The target is the ribosomal silencing factor RsfS from Desulfonatronospira: MTQSRKKSPSPMEQKLHHLAGALHEKKATDLYALDVTVYCSAFEGLILATAQSERHARSLADHLLEVAHGQNWDYLGMEGYQQAGWILLDFNDILVHIFQEEHRSFYNLEGFWNRGLSIALDLPENDHA

The starting binder is a nanobody: QLQLVESGGGLVQPGGSLRLSCEASGFIAGILISGWYRQAPGKQRELVAFIIGDIITNYADSVKGRFTISRDNAKNTVYLQMNSLRPEDTAIYYCAALVREDRRLRRYWGKGTPVTVSS

Modelled complex:
């Protein structure tokens, strides 16, 4: 019986919201968050984000590394930084995927929404000030 | 510590179909993402499709609607069903896996399976 989850997000969910917020602050688009614990034992959460260019993708990755260092979160590695078409960051319990805008049409979001794995992201609109 | 073995490549006519298989063995518990890449003669290797778990898939625009990636966890095998094949799909197809191993990310590649689409 897990009826109290809405009242107090888990440490993983708090970390996930922080990472997604950081991406949003730096203008990543098409932000999605998933709880994948039902399907995967290697990690618990997944964040998907879109960058507008190679330079933007690298800047997002750099920003997340700074955030993780400031929070003392585990950082286990990164793949794809040089080519920047698809960058993956491994924060242990959360994987973050940053795709360049030209690759976002690859994304089959319909299948993932239909499975109800989404974690709601309550992202403010005020970073445009 | 991970081994990937592709099979299913060959010669096929335009409009035909092939199903590629990639069987994983060894340290399979660390696999985070599985995928297919291809490399045509004189070209750089390019992503064709990937799958995370068995639910999140992504495809190159050039193959979308024609190719389907899927995973059979009981067999530790990832498939690429290729329909409506075209001459421009001619390439060596490589299975790939991104693995968390010894607290680092490492990408493993199969040896490749050639696909030729020609009349």
């Amino acid at each position: 019986m897990t009826q109290s989850r809405k009242k107090s997000p888990s440490p993983m969910e708090q970390k996930l919201h922080h990472l997604a917020g950081a991406l949003h602050e730096k203008k990543a688009t098409d932000l999605y968050a998933l709880d994948v614990t039902v399907y995967c034992s290697a990690f618990e959460g997944l964040i998907l984000a879109t960058a507008q260019s190679e330079r933007h993708a690298r800047s997002l990755a750099d920003h997340l590394l700074e955030v993780a260092h400031g929070q003392n979160w585990d950082y286990l590695g990164m793949e794809g930084y040089q080519q920047a078409g698809w960058i993956l960051l491994d924060f242990n319990d959360i994987l973050v995927h940053i795709f360049q805008e030209e690759h976002r049409s690859f994304y089959n979001l319909e299948g993932f929404w239909n499975r109800g794995l989404s974690i709601a992201l309550d992202l403010p609109e005020n970073d445009h000030a | 510590q991970l081994q990937l073995v592709e099979s299913g490549g060959g010669l096929v006519q335009p409009g035909g179909s092939l199903r590629l298989s990639c069987e994983a063995s060894g340290f399979i518990a660390g696999i985070l993402i599985s995928g297919w890449y291809r490399q045509a003669p004189g070209k750089q290797r390019e992503l064709v499709a990937f799958i995370i778990g068995d639910i999140i898939t992504n495809y190159a625009d050039s193959v979308k609607g024609r190719f389907t990636i899927s995973r059979d966890n009981a067999k530790n095998t990832v498939y690429l069903q290729m329909n409506s094949l075209r001459p421009e799909d001619t390439a060596i197809y490589y299975c790939a896996a991104l693995v968390r191993e010894d607290r680092r990310l490492r990408r493993y590649w199969g040896k490749g399976t050639p696909v030729t689409v020609s009349s």

The site is a largely hydrophobic sheet on RsfS, including Leu46, Trp86, Leu88, Leu95 and Phe99, with the acidic Glu79 and Asp90 and neighbouring loops and helices. The nanobody covers it with all three CDRs and a few framework residues. Numbering is sequential along each chain, not by an antibody scheme. All structures and binding effects here are computed, not measured.

The starting design is our running best, and the first mutant is Y59A+R100T+L105F. Binder Tyr59, in CDR2, shares a backbone hydrogen bond with target Phe106. In CDR3, Arg100 forms a salt bridge with target Asp90, hydrogen-bonds to the backbone of Ala42 and Asn92, and rests against Leu76, while binder Leu105 lies on target Gly77, Met78 and Asp90. The mutant is predicted to bind more loosely than the running best. It has no reliable pose, and the three effects cannot be separated.

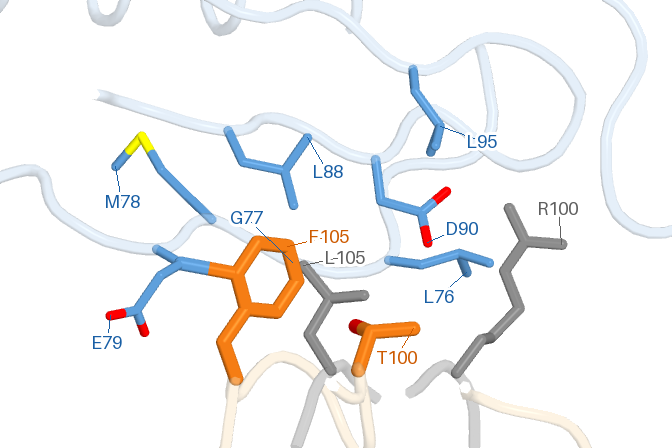
L105F and R100T near target Leu76, Met78 and Asp90, with old side chains gray, new ones orange and target residues blue. Each close-up shows one of several predicted models, with close polar atoms joined by dashes; only those that persist from model to model count as bonds in the text.

R100Y alone replaces the arginine that ties CDR3 to target Asp90, Ala42 and Asn92. When it is introduced, predicted binding declines sharply, and the binder's placement becomes uncertain. Tyrosine presumably cannot replace a group that offers both positive charge and several hydrogen-bond donors.

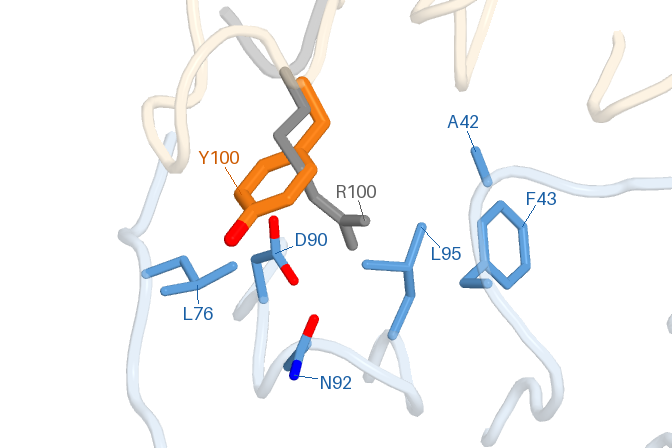
R100Y laid onto the earlier pose, near target Ala42, Asp90 and Asn92.

G53A adds a methyl group to CDR2, where glycine has no steady target contact. The edit is predicted to benefit binding. Binder Ala53 now meets target Val36, probably filling a small hydrophobic gap, and this mutant becomes the running best.

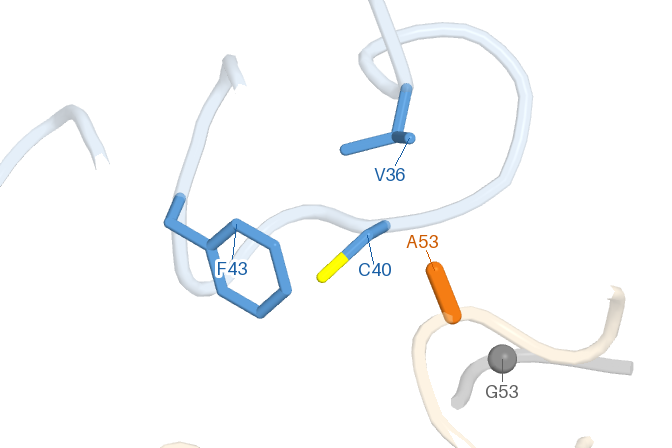
G53A beside target Val36, Cys40 and Phe43.

F50I+R100W+R104Q changes CDR2's Phe50, which sits against target Trp86 and Phe99, along with binder Arg100 and its CDR3 neighbour Arg104, which only grazes target Leu76. Computed binding goes far down, with no dependable pose. Losing the arginine's link to target Asp90 could be enough, though the other edits may contribute.

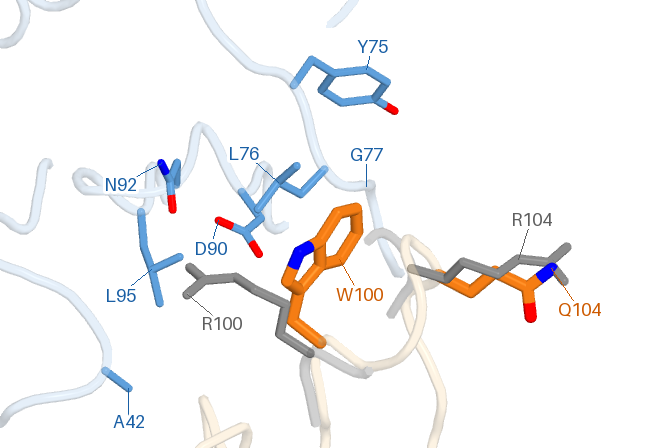
R100W and R104Q laid onto the earlier pose, near target Leu76, Asp90 and Asn92.

In I52S+R100M+R107H, binder Arg100 is replaced together with Ile52, which contacts target Leu46 and His97 from CDR2, and CDR3's Arg107, which pairs with target Glu79. This binder is expected to be far looser than the running best, and cannot be placed reliably. Methionine is long and flexible but uncharged, and I suspect that giving up both salt bridges and a hydrophobic contact costs too much.

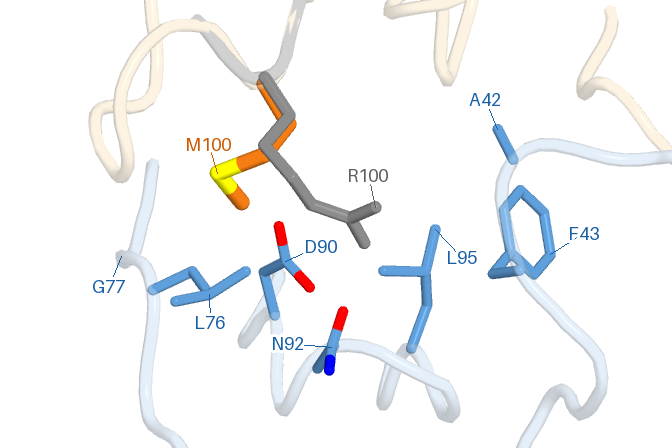
R100M laid onto the earlier pose, near target Leu76, Asp90 and Asn92.

R100Y comes up again, now alongside Ala53, with the arginine still holding target Asp90, Ala42 and Asn92. With it, modelled binding declines steeply and the pose is again unresolved. The added CDR2 contact apparently cannot compensate.

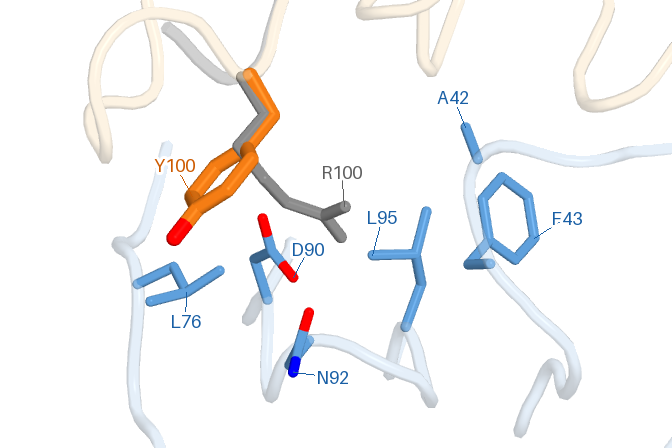
R100Y laid onto the earlier pose, among target Phe43, Leu76 and Asp90.

L32H alters a CDR1 leucine nestled against target Phe43 and Leu95. Relative to the running best, it is predicted to be detrimental to binding. Histidine reaches the same partners, so the likely cost is chemical: a polar ring suits this oily patch less well.

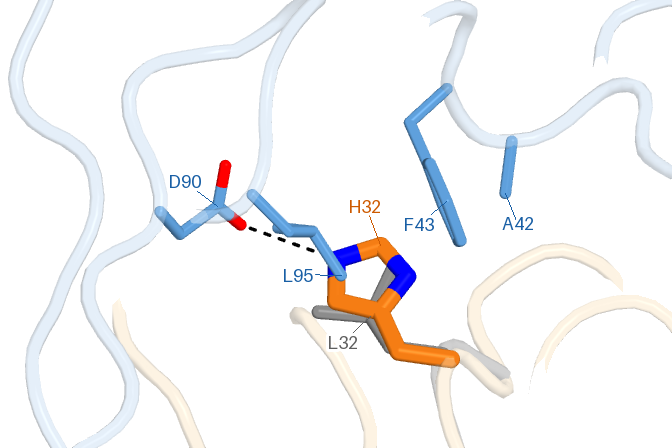
L32H beside target Phe43 and Leu95.

N58L replaces a CDR2 asparagine that leans on target Phe106. Predicted binding stays about where it was. The leucine touches target Trp86 and Phe99 instead, perhaps an even trade, and the edit is not kept.

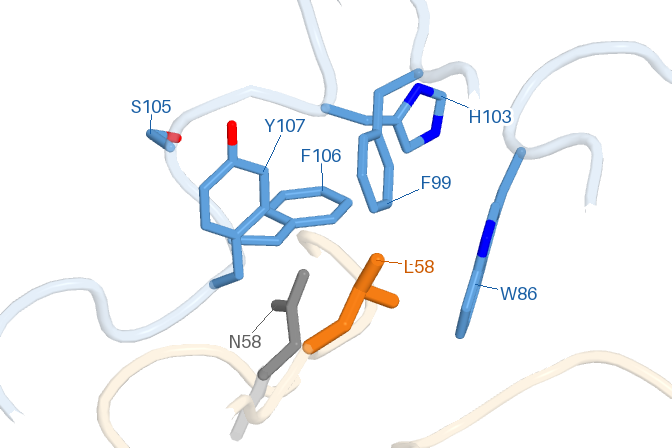
N58L among target Trp86, Phe99 and Phe106.

F50T+Y59N+R103E changes binder Phe50, on target Trp86 and Phe99; binder Tyr59, now only brushing target Phe106; and CDR3's Arg103, which pairs with target Asp74 and lies against Leu76. The mutant is predicted to be looser than the running best. Binder Thr50 retains only target Trp86, binder Asn59 skims target Ser105 and Phe106, and binder Glu103 keeps target Leu76 but not the salt bridge. Either the lost aromatic packing or the charge reversal could be responsible.

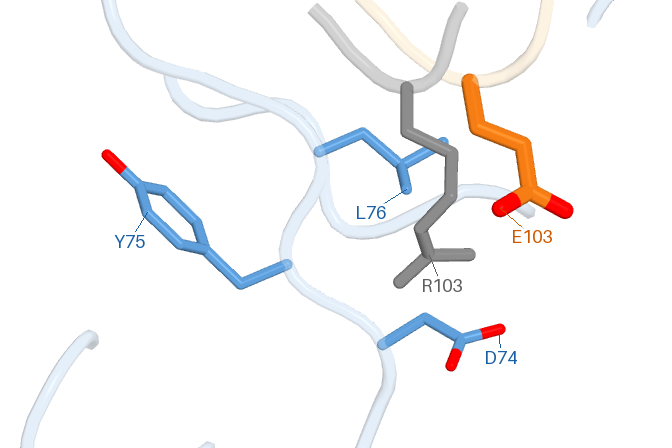
R103E beside target Asp74, Tyr75 and Leu76.

L32Q+R100F+R103P replaces the leucine on target Phe43 and Leu95 and the arginines paired with target Asp90 and Asp74. When these edits go in, computed binding falls a long way, leaving no trustworthy pose. That fits the other Arg100 substitutions, but says little about the glutamine or proline individually.

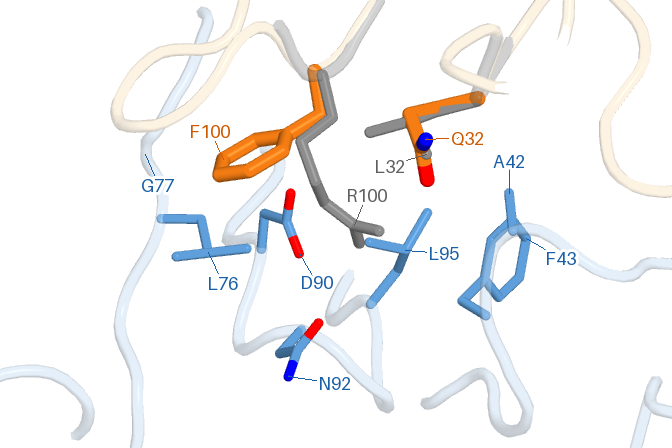
R100F and L32Q laid onto the earlier pose, near target Phe43, Asp90 and Leu95.

N58G removes the binder side chain resting on target Phe106. The edit is expected to help binding. Gly58 makes a backbone-to-backbone hydrogen bond with that phenylalanine, and binder Phe50 gains contact with it too. Glycine may permit a closer approach than asparagine or leucine does. The running best now carries G53A+N58G.

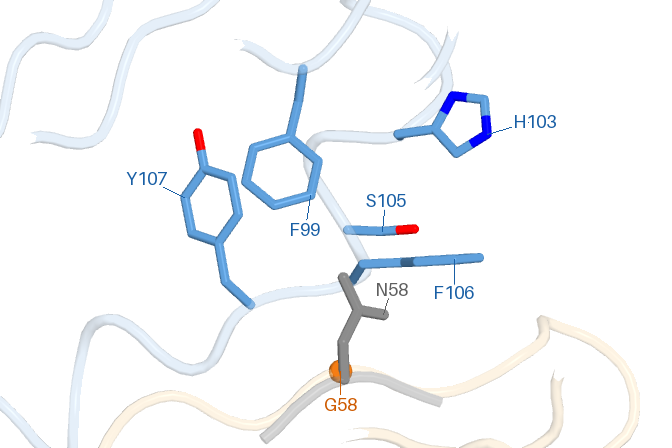
N58G near target Ser105, Phe106 and Tyr107.

A29V enlarges a CDR1 alanine that scarcely reaches target Ala42. Modelled binding is essentially unchanged. Valine makes the same glancing contact, suggesting a peripheral position, and is not carried forward.

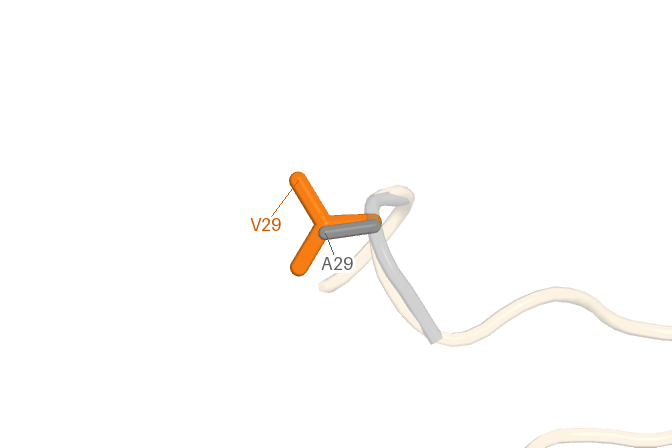
A29V, with no target residue close enough to draw.

A29E+L32F+L98G changes that same alanine, binder Leu32 on target Phe43 and Leu95, and CDR3's Leu98 on target Glu79 and Leu88. The prediction is a much looser binder than the running best. Without a credible pose, contacts cannot explain it; crowding at position 32 or a cavity at 98 are only guesses.

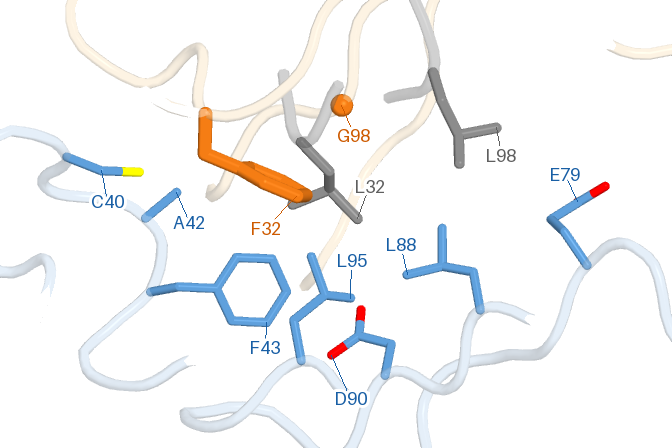
L32F and L98G near target Phe43, Glu79, Leu88 and Leu95.

F50Q+I56T+G58A falls entirely in CDR2. Here Phe50 contacts target Trp86, Phe99 and Phe106, binder Ile56 contacts target Leu34, Leu46 and Phe112, and binder Gly58 has its backbone bond. With these edits, predicted binding declines severely. The new Gln50 and Ala58 touch only target Trp86, and the new Thr56 hardly engages. Binder Ile33 also loses target Trp86, and binder Tyr59 its backbone bond to target Phe106. Making two hydrophobic residues polar plausibly unseats this face, though the alanine may share the blame.

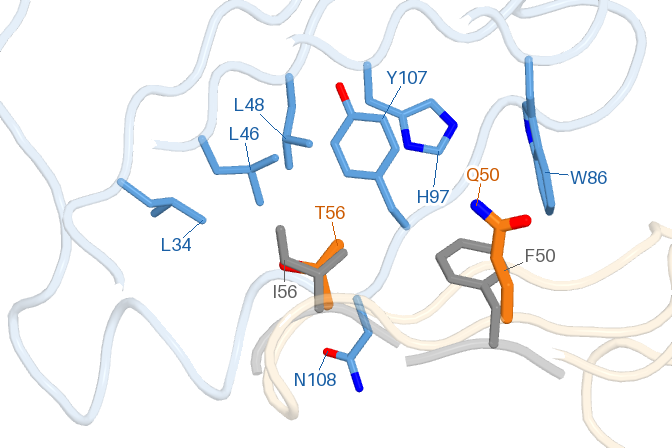
I56T and F50Q near target Leu34, Leu46 and Trp86.

I55Q replaces a CDR2 isoleucine lying along target Arg115. Computed binding goes down. Glutamine hydrogen-bonds to that arginine and touches target Tyr39, but binder Thr57 loses its backbone bond to target Asn108. The new side-chain bond seems not to repay the disturbance to the loop.

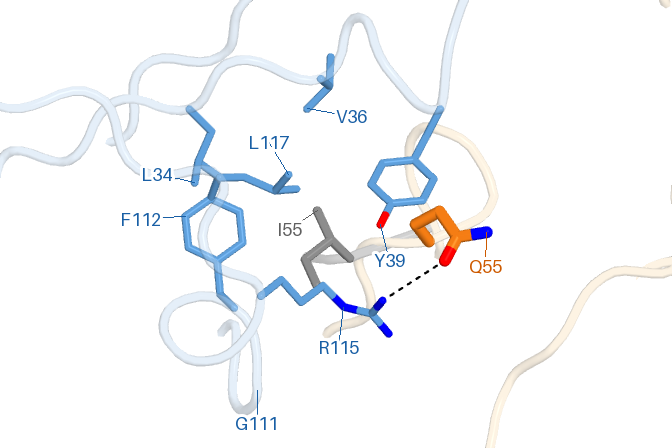
I55Q among target Tyr39, Phe112 and Arg115.

I33V+I55V+L105I makes conservative swaps at CDR1's Ile33, on target Trp86 and Leu88; CDR2's Ile55, on target Arg115; and CDR3's Leu105, on target Gly77 and Met78. Together they are predicted to benefit binding. Binder Val33 keeps only target Trp86, but binder Val55 reaches target Tyr39, Phe112, Arg115 and Leu117, and binder Ile105 adds target Glu79 and Leu88. Binder Phe50 also gains target Tyr107, and binder Arg104 a backbone bond with target Leu76. A better overall fit is the likely reason, with no single edit isolated. All three are kept.

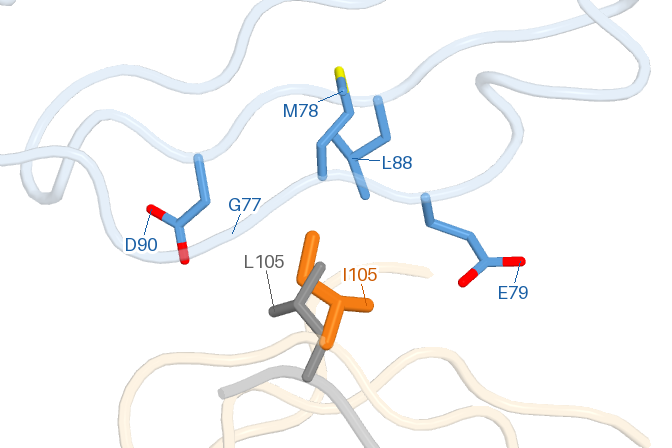
L105I against target Gly77, Met78, Glu79 and Leu88.

The overall best is I33V+G53A+I55V+N58G+L105I, which has a confidently modelled interface and is predicted to bind far better than the start: QLQLVESGGGLVQPGGSLRLSCEASGFIAGILVSGWYRQAPGKQRELVAFIIADVITGYADSVKGRFTISRDNAKNTVYLQMNSLRPEDTAIYYCAALVREDRRIRRYWGKGTPVTVSS

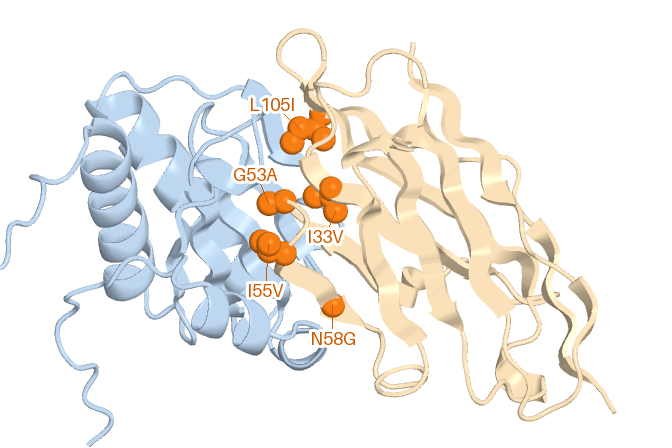
The final complex, with the target pale blue, the binder pale orange and side chains that differ from the start as orange spheres.

Against RsfS, the predictions most clearly favor arginine at binder position 100, facing target Asp90 and the backbone of Ala42 and Asn92. Every mutant lacking it fares worse, although only tyrosine is tested alone. They also favor hydrophobic binder residues over the sheet: leucine at 32 and, on the weaker evidence of combined edits, phenylalanine at 50, isoleucine at 52 and 56, and leucine at 98. Support for binder Arg103 and Arg107, opposite acidic target residues, is similarly indirect.

Predicted gains come from modest changes of shape: alanine at 53, glycine at 58, and, as a set, valines at 33 and 55 with isoleucine at 105. The things to avoid are removing the charge at 100, putting polar side chains on the hydrophobic patches, and disturbing CDR2's backbone hydrogen bonds to target Phe106 and Asn108.